The target was a lysozyme from Pseudomonas.

Target sequence: MRLSPTGLDLIKRRNGLTLKARQDTAGTWFIGYAHYGDVSEGMEITQAEADAKLEHELGRFETQLAGMLQVPVSQGQWDALLMLMFDYGIARIRSSILIRHVNAGEFERAAAEFSKWVQVRGRPDIQMVKRRDVERHLFLQGSQVA

Starting minibinder sequence: SEEEERTKAEFKEQFTAFAAPKFAEFIAKNPGISAIDLMEQLDKMEVEDLPTFSPQFAAQQAAKRQ

The two are predicted to dock like this:
């Protein structure tokens, strides 16, 4: 299952595009669409390279998420889970109460878990609150399958 | 300074706690909104309807606690 065009647009918009490496508020270097890893001062990439890094990273997340899920999910649920995983990483999502609720078919309880994923370095962050709200909205709209 | 950084962090927590119920209220009033439109509206509410964080504002809040 692939991230939808809507999910891809949301990830691109919320992270923005950086072609010359910049530091975040913690001093960690990033480039492209919030790509962290092997990024140093002075690094520059093209638009095509930024898109390729994002597609490669999303492909890895899609494979890992498919391996975690034990129940069918809607496209909206898939997108929401991938977007959350993009912010917090594979390991934290794999061990989450949220994924356990998904795998139990408890989608309302899984949706409620999104609002807990709001911290950056141990403190609540307004950008994470907004992202979780959008993801929960997508997740709940996708859960209305009769 | 360490005090300024702590005050900034406390403001960010207070600002987030203030904003979260307002976002939830907006979503409840707009159940059919698209995810793209929702993201745009929440970003707009942060700019227009919520206080802008600044080091000067954080220092003023710390002074008021004295």
């Amino acid at each position: 299952m692939r991230l939808s065009p809507t999910g891809l647009d949301l990830i691109k918009r919320r992270n923005g595009l950086t072609l010359k490496a910049r530091q975040d508020t913690a001093g960690t270097w990033f480039i492209g669409y919030a790509h962290y890893g092997d990024v140093s001062e002075g690094m520059e990439i093209t638009q095509a390279e930024a898109d390729a890094k994002l597609e490669h990273e999303l492909g890895r997340f899609e494979t890992q998420l498919a391996g975690m899920l034990q129940v069918p999910v809607s496209q909206g649920q898939w997108d929401a889970l991938l977007m959350l995983m993009f912010d917090y990483g594979i390991a934290r999502i794999r061990s989450s109460i949220l994924i356990r609720h998904v795998n139990a078919g408890e989608f309302e309880r899984a949706a409620a878990e999104f609002s807990k994923w709001v911290q950056v370095r141990g403190r609540p962050d307004i950008q994470m609150v907004k992202r979780r709200d959008v993801e929960r909205h997508l997740f709940l709209q996708g859960s209305q399958v009769a | 300074s360490e005090e300024e950084e702590r005050t900034k962090a406390e403001f960010k927590e207070q600002f987030t706690a203030f904003a979260a119920p307002k976002f939830a209220e907006f979503i409840a009033k707009n159940p059919g909104i698209s995810a793209i439109d929702l993201m745009e509206q929440l970003d707009k509410m942060e700019v227009e309807d919520l206080p802008t964080f600044s080091p000067q504002f954080a220092a003023q809040q710390a002074a008021k606690r004295q």

All structures were computer models, and the effects on binding were predicted from those models rather than measured.

## Mutant 1: A35I + L42Q

With A35I + L42Q, computed binding went down sharply. In the starting design, the first parent, both residues lay on helix 2, A35 against target L138 and L42 against target K130. The mutant could not be placed reliably on the target. Crowding by isoleucine or the loss of leucine's nonpolar surface may have been responsible.

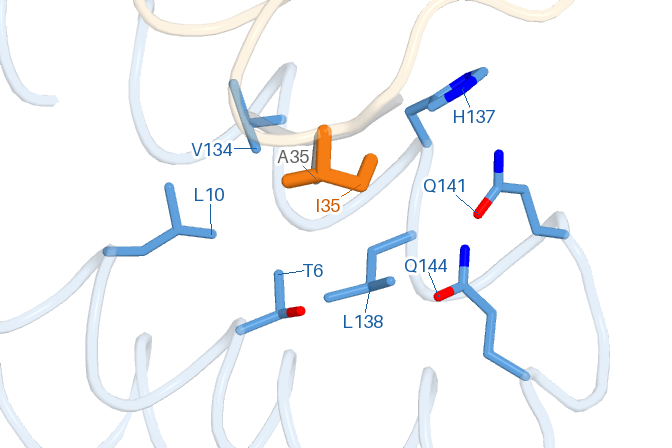
A35I near target L10, V134 and L138, with the old side chain in gray, the new one in orange and target residues in blue. Throughout, dashed lines are the polar contacts of just the one model drawn; the discussion ignores those that don't recur across predictions.

## Mutant 2: L38F + E40D

Predicted affinity was far lower for L38F + E40D. On the parent's helix 2, L38 rested against target V134 and H137, while E40 formed a salt bridge with target R13. Modelling gave no dependable complex for the mutant. The phenyl ring may have been too bulky, though the shortened acid could also have contributed.

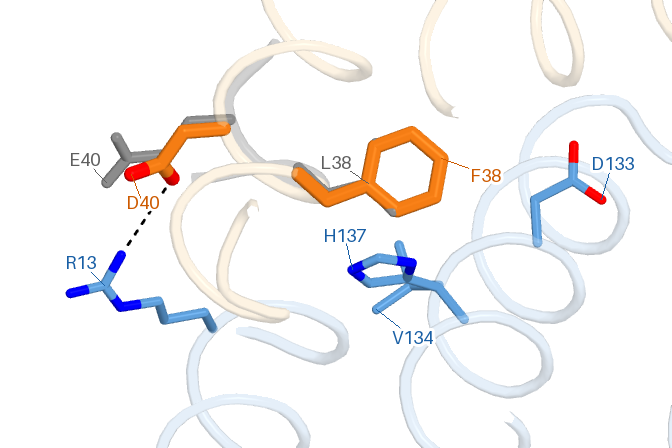
L38F + E40D with target R13, D133, V134 and H137.

## Mutant 3: T16V + V47K

T16V + V47K was predicted to bind much more tightly and became the parent. On helix 1, T16 had contacted target P124 and I126 and hydrogen-bonded to the I126 backbone. Valine, similar in shape but nonpolar, gave up that bond and lay along target P124, D125 and I126, suggesting that this patch favored hydrophobic packing. Binder I36 also gained contact with target R13. Position 47, on helix 2, made no consistent target contact as either residue, but an indirect contribution could not be excluded.

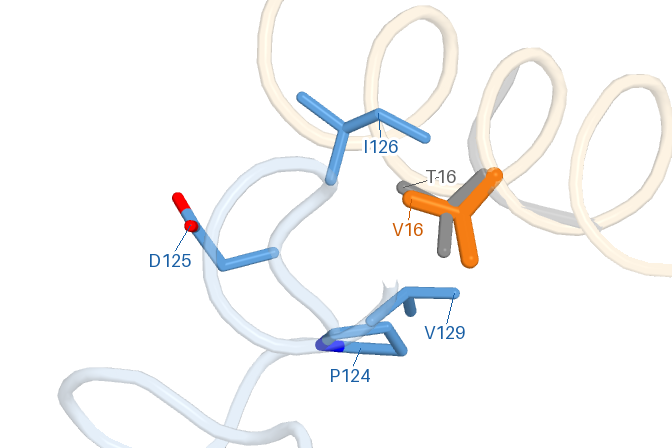
T16V beside target P124, D125, I126 and V129.

## Mutant 4: P31S + S54T

P31S + S54T left predicted affinity essentially unchanged, and the parent was kept. In the binder's loop, P31 had only grazed target H137 and Q141, whereas S31 made a backbone hydrogen bond to Q141. Position 54, on helix 2, did not engage the target before or after. An extra hydrogen bond need not help, since polar groups must give up water to form it.

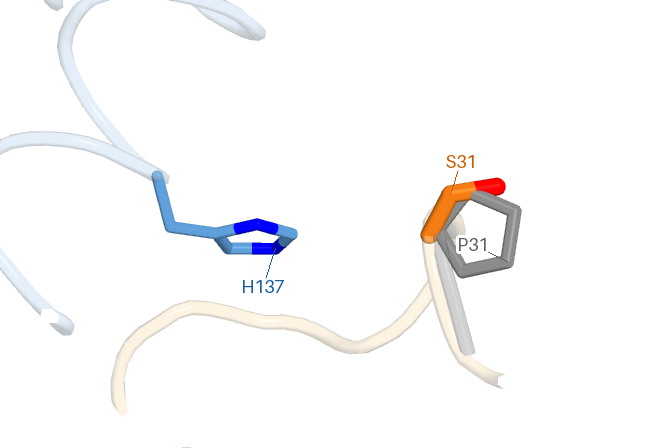
P31S next to target H137.

## Mutant 5: N30D + L38Q

Predicted affinity decreased greatly with N30D + L38Q. Loop residue 30 lost its faint contact with target H137, and Q38 merely brushed target D133 where leucine had lain against V134 and H137. The binder shifted, and its I33 lost both its packing against target H137 and its backbone hydrogen bond to Q141. A polar amide was probably a poor replacement for a hydrophobic anchor.

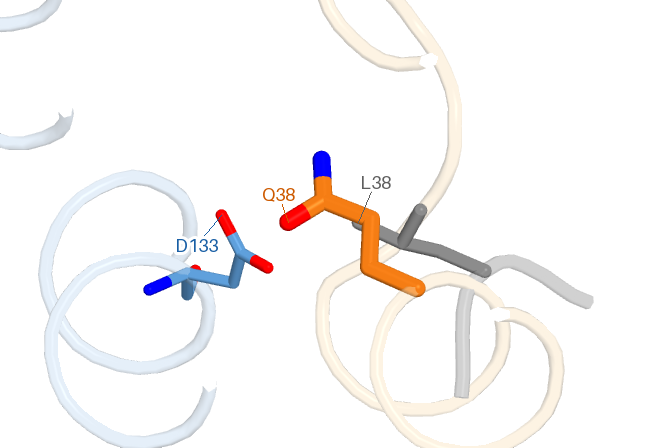
L38Q near target D133, with the parent superimposed on the mutant's pose.

## Mutant 6: L38R + E46I

L38R + E46I was expected to reduce affinity severely. In the parent, E46 on helix 2 touched target I126, hydrogen-bonded to Q127 and formed a salt bridge with K130. Isoleucine could supply neither polar bond, and arginine brought charge and length to the position facing target V134. Either might explain the result, but no trustworthy binding arrangement emerged to distinguish them.

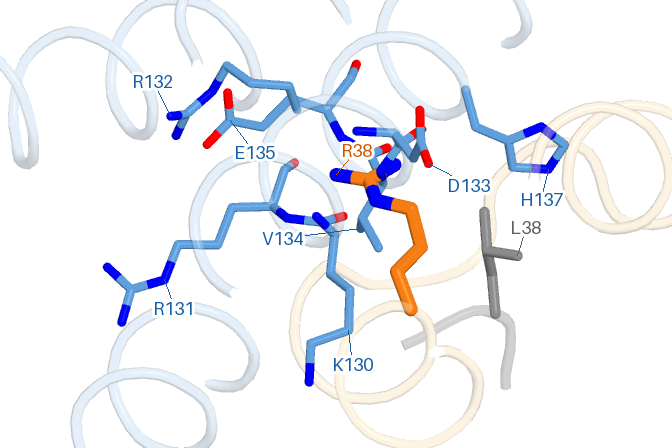
L38R overlaid on the parent's pose, among target residues including D133, V134 and H137.

## Mutant 7: I36E + D43E

Computed binding held steady with I36E + D43E, so neither helix 2 substitution was kept. I36 had contacted target D9, L10 and R13, while E36 instead leaned on target T6 and hydrogen-bonded to it. D43's salt bridge with target K130 dwindled to a marginal contact as E43. The new bond may have offset the losses, or the old contacts may have mattered little.

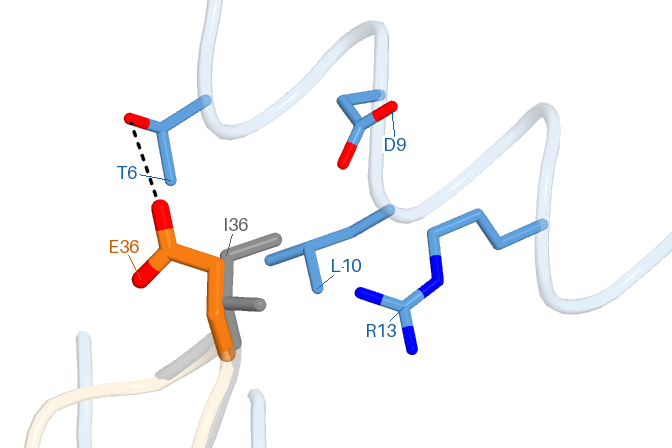
I36E with target T6, D9, L10 and R13.

## Mutant 8: I33L + A35E

The I33L + A35E mutant was predicted to bind more weakly. Loop residue I33 had rested on target H137 and made backbone hydrogen bonds to H137 and Q141, but L33 scarcely reached H137. E35 kept alanine's contact with target L138 and added V134, which binder L38 no longer touched. Target H137 gained packing from binder I27 and a backbone hydrogen bond from binder P31, apparently too little to compensate for the rearrangement.

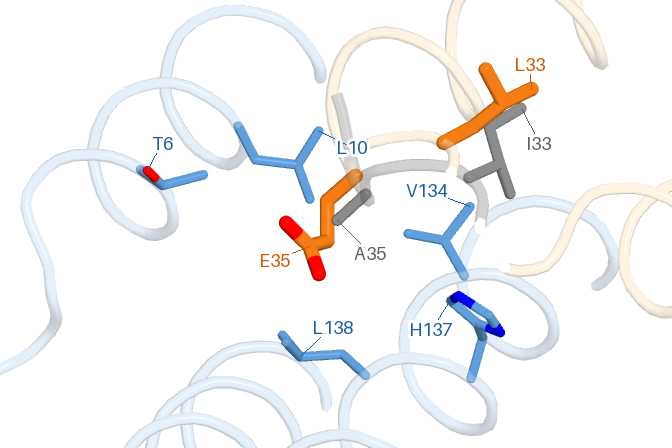
I33L + A35E with target T6, L10, V134, H137 and L138.

## Mutant 9: E40F + E46R

For E40F + E46R, predicted affinity was much lower. F40 traded the salt bridge with target R13 for a glancing contact, and binder I36 also lost touch with R13. R46 gave up glutamate's interactions with target I126, Q127 and K130 and put a positive charge near that lysine. Turning attraction into repulsion was a plausible cause, although both acids were removed together.

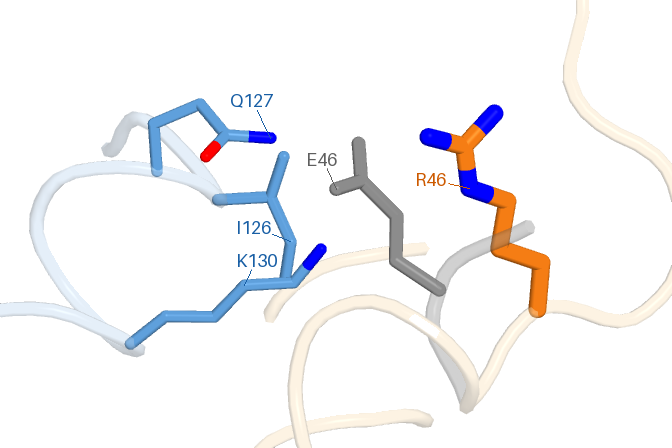
E46R facing target I126, Q127 and K130.

## Mutant 10: F15N + I33V

F15N + I33V made little difference to computed binding, and the parent stayed. On helix 1, F15 had lain against target I126, which N15 only skimmed. V33 preserved the packing against target H137 and the backbone hydrogen bonds to H137 and Q141. Valine branches at the beta carbon as isoleucine does, which may explain why the loop kept contacts that it lost in the leucine mutant.

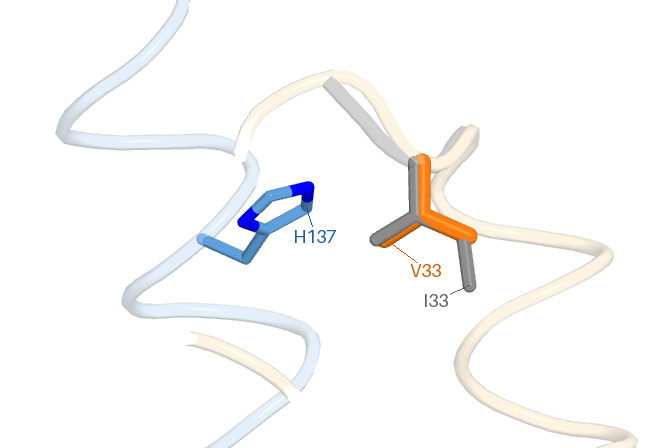
I33V beside target H137.

## Mutant 11: F15R + M39S

Predicted affinity remained about level with F15R + M39S, which was not carried forward. R15 made only slight contact with target I126. On helix 2, M39 had packed against target L10 and R13, whereas the small serine just reached L10 and V134. Neither large hydrophobic side chain seemed essential, despite sitting in the interface.

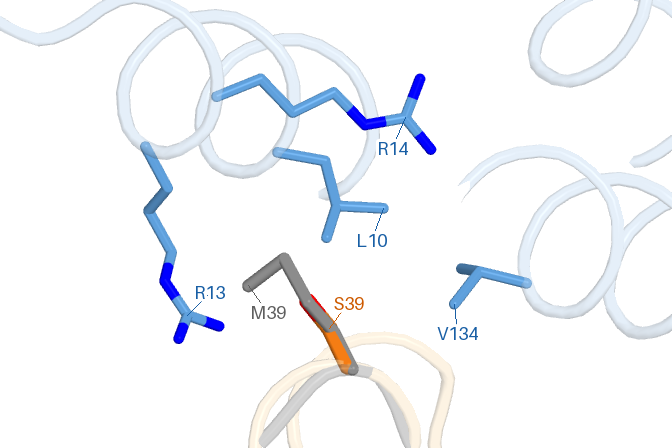
M39S with target L10, R13, R14 and V134.

## Mutant 12: F23L + L38F

Computed binding went down steeply for F23L + L38F. From helix 1, the parent's F23 spanned target I126, V129 and K130, a surface that leucine might cover less fully. The mutant had no reliably modelled position on the target. Because both mutants containing L38F fared badly, a poor fit beside target V134 and H137 was the simplest inference, leaving the cost of F23L unknown.

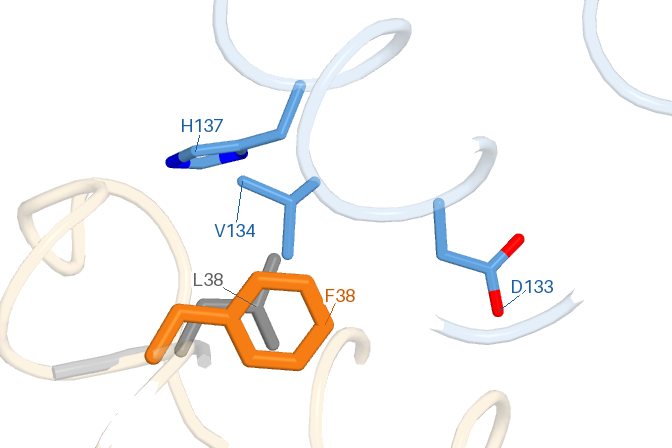
L38F with target D133, V134 and H137.

## Mutant 13: E13Y + I27K

Predicted affinity decreased with E13Y + I27K, both on helix 1. Y13 still touched target P124 but lacked glutamate's salt bridge with R123. K27 retained isoleucine's contact with target D133 and added a salt bridge to it, while binder I33 lost its packing against target H137. The new charge pair apparently did not make up for the losses.

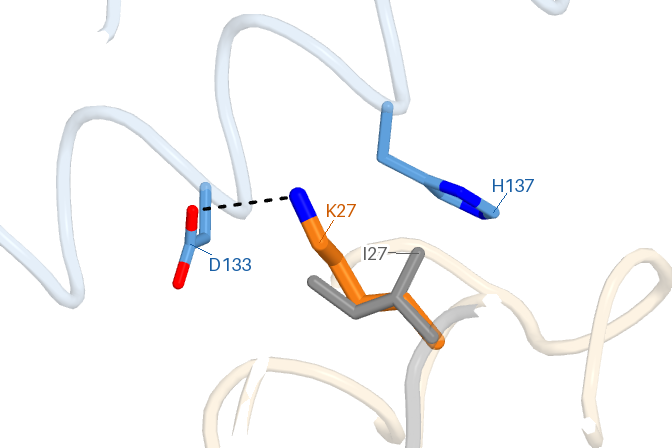
I27K near target D133 and H137.

## Mutant 14: F15I + E40R

F15I + E40R was predicted to bind about as tightly as the parent, which was retained. I15 maintained contact with target I126, and binder V16 gained contact with target V129. R40 replaced the salt bridge to target R13 with a nearby like charge, and binder I36 lost its R13 contact. Unless the added packing masked a penalty, this bridge was dispensable, pointing to E46R as the likelier problem in mutant 9.

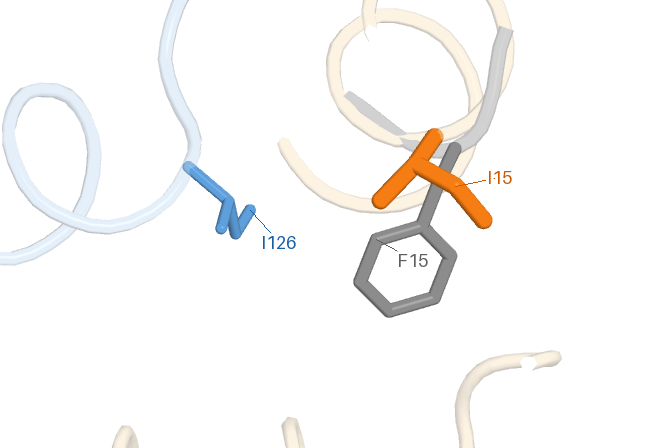
F15I beside target I126.

## Mutant 15: V16N + D43Y

V16N + D43Y was predicted to bind far more weakly. Asparagine introduced a polar group where valine had lain along target P124, D125 and I126, and a bulky tyrosine replaced the acid paired with target K130. Both were plausible liabilities, but the modelled complex was too uncertain to reveal the new contacts.

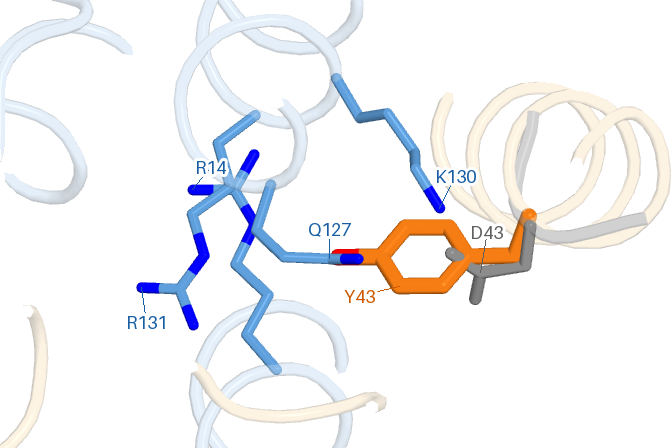
D43Y with target R14, Q127, K130 and R131.

## Mutant 16: F18Y + P51K

Predicted affinity increased with F18Y + P51K, making this mutant the parent. Neither position 18 on helix 1 nor position 51 on helix 2 consistently touched the target before or after, so the contacts did not explain the gain. Proline disrupts helical hydrogen bonding, and replacing it may have steadied helix 2, but that effect was not separated from the tyrosine's.

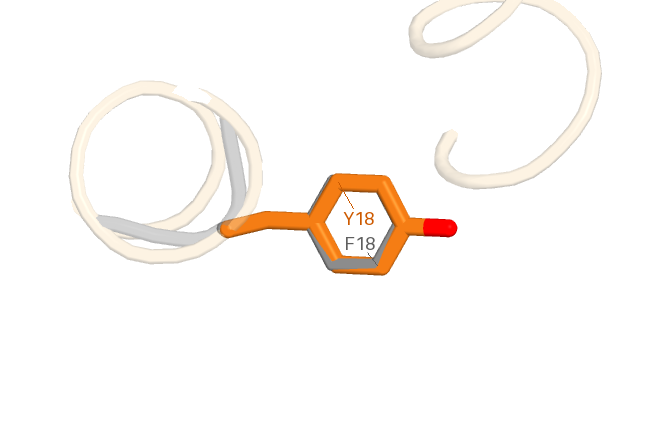
F18Y, with no target residue near enough to be shown.

## Mutant 17: P31G + E46S

P31G + E46S was expected to reduce affinity greatly. In the parent, P31 made a backbone hydrogen bond to target Q141, and E46 engaged target I126, Q127 and K130. No convincing placement was found for the mutant. Serine was probably too short to maintain glutamate's network and lacked its charge, while glycine may have loosened the loop.

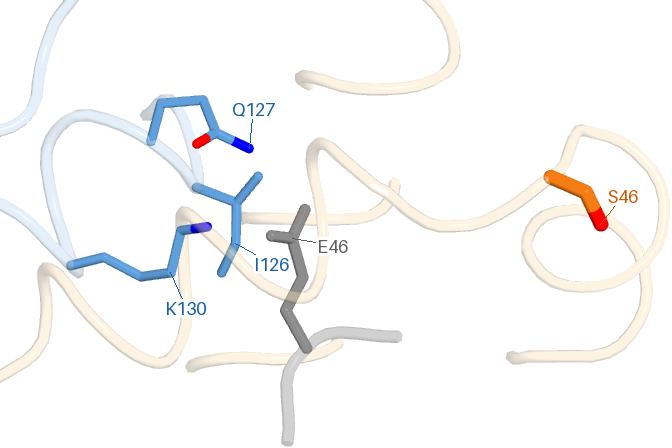
E46S overlaid on the parent's pose, with target I126, Q127 and K130.

## The final design and what the predictions favored

The best design was mutant 16, which carried T16V + F18Y + V47K + P51K. Its predicted affinity was far higher than the starting design's, and its interface was modelled with confidence.

Final sequence: SEEEERTKAEFKEQFVAYAAPKFAEFIAKNPGISAIDLMEQLDKMEKEDLKTFSPQFAAQQAAKRQ

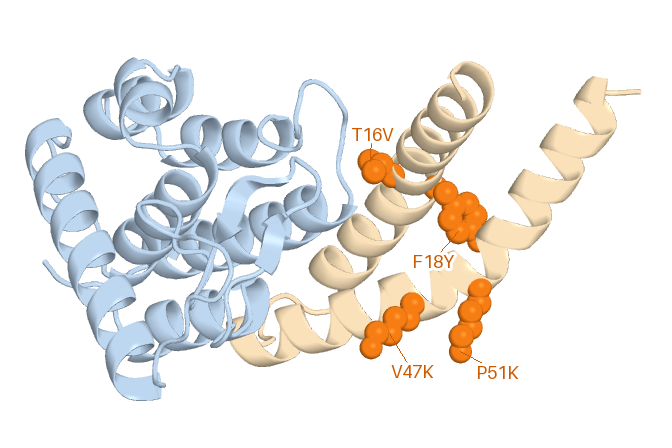
The whole final complex, with the target in pale blue, the binder in pale orange and the side chains changed by T16V + F18Y + V47K + P51K as orange spheres.

Because substitutions came in pairs, the role of each position remained an inference. The predictions most consistently favored leucine at binder position 38, against target V134 and H137, and glutamate at binder position 46, beside target Q127 and K130. They also favored a compact nonpolar valine at binder position 16, along target P124 to I126, and a beta-branched isoleucine or valine at binder position 33, where the loop met target H137 and Q141. Weaker evidence supported keeping the binder's aromatic F23, small A35, hydrophobic L42 and an acid at 43.

Binder positions 15, 36, 39 and 40 tolerated quite different side chains, while Y18, K47 and K51 accompanied predicted gains without steady target contacts. The changes to avoid, according to the predictions, were aromatic, polar or charged replacements for the binder's L38, loss of its acid at 46 and, less certainly, a polar residue at 16 or added bulk at 35.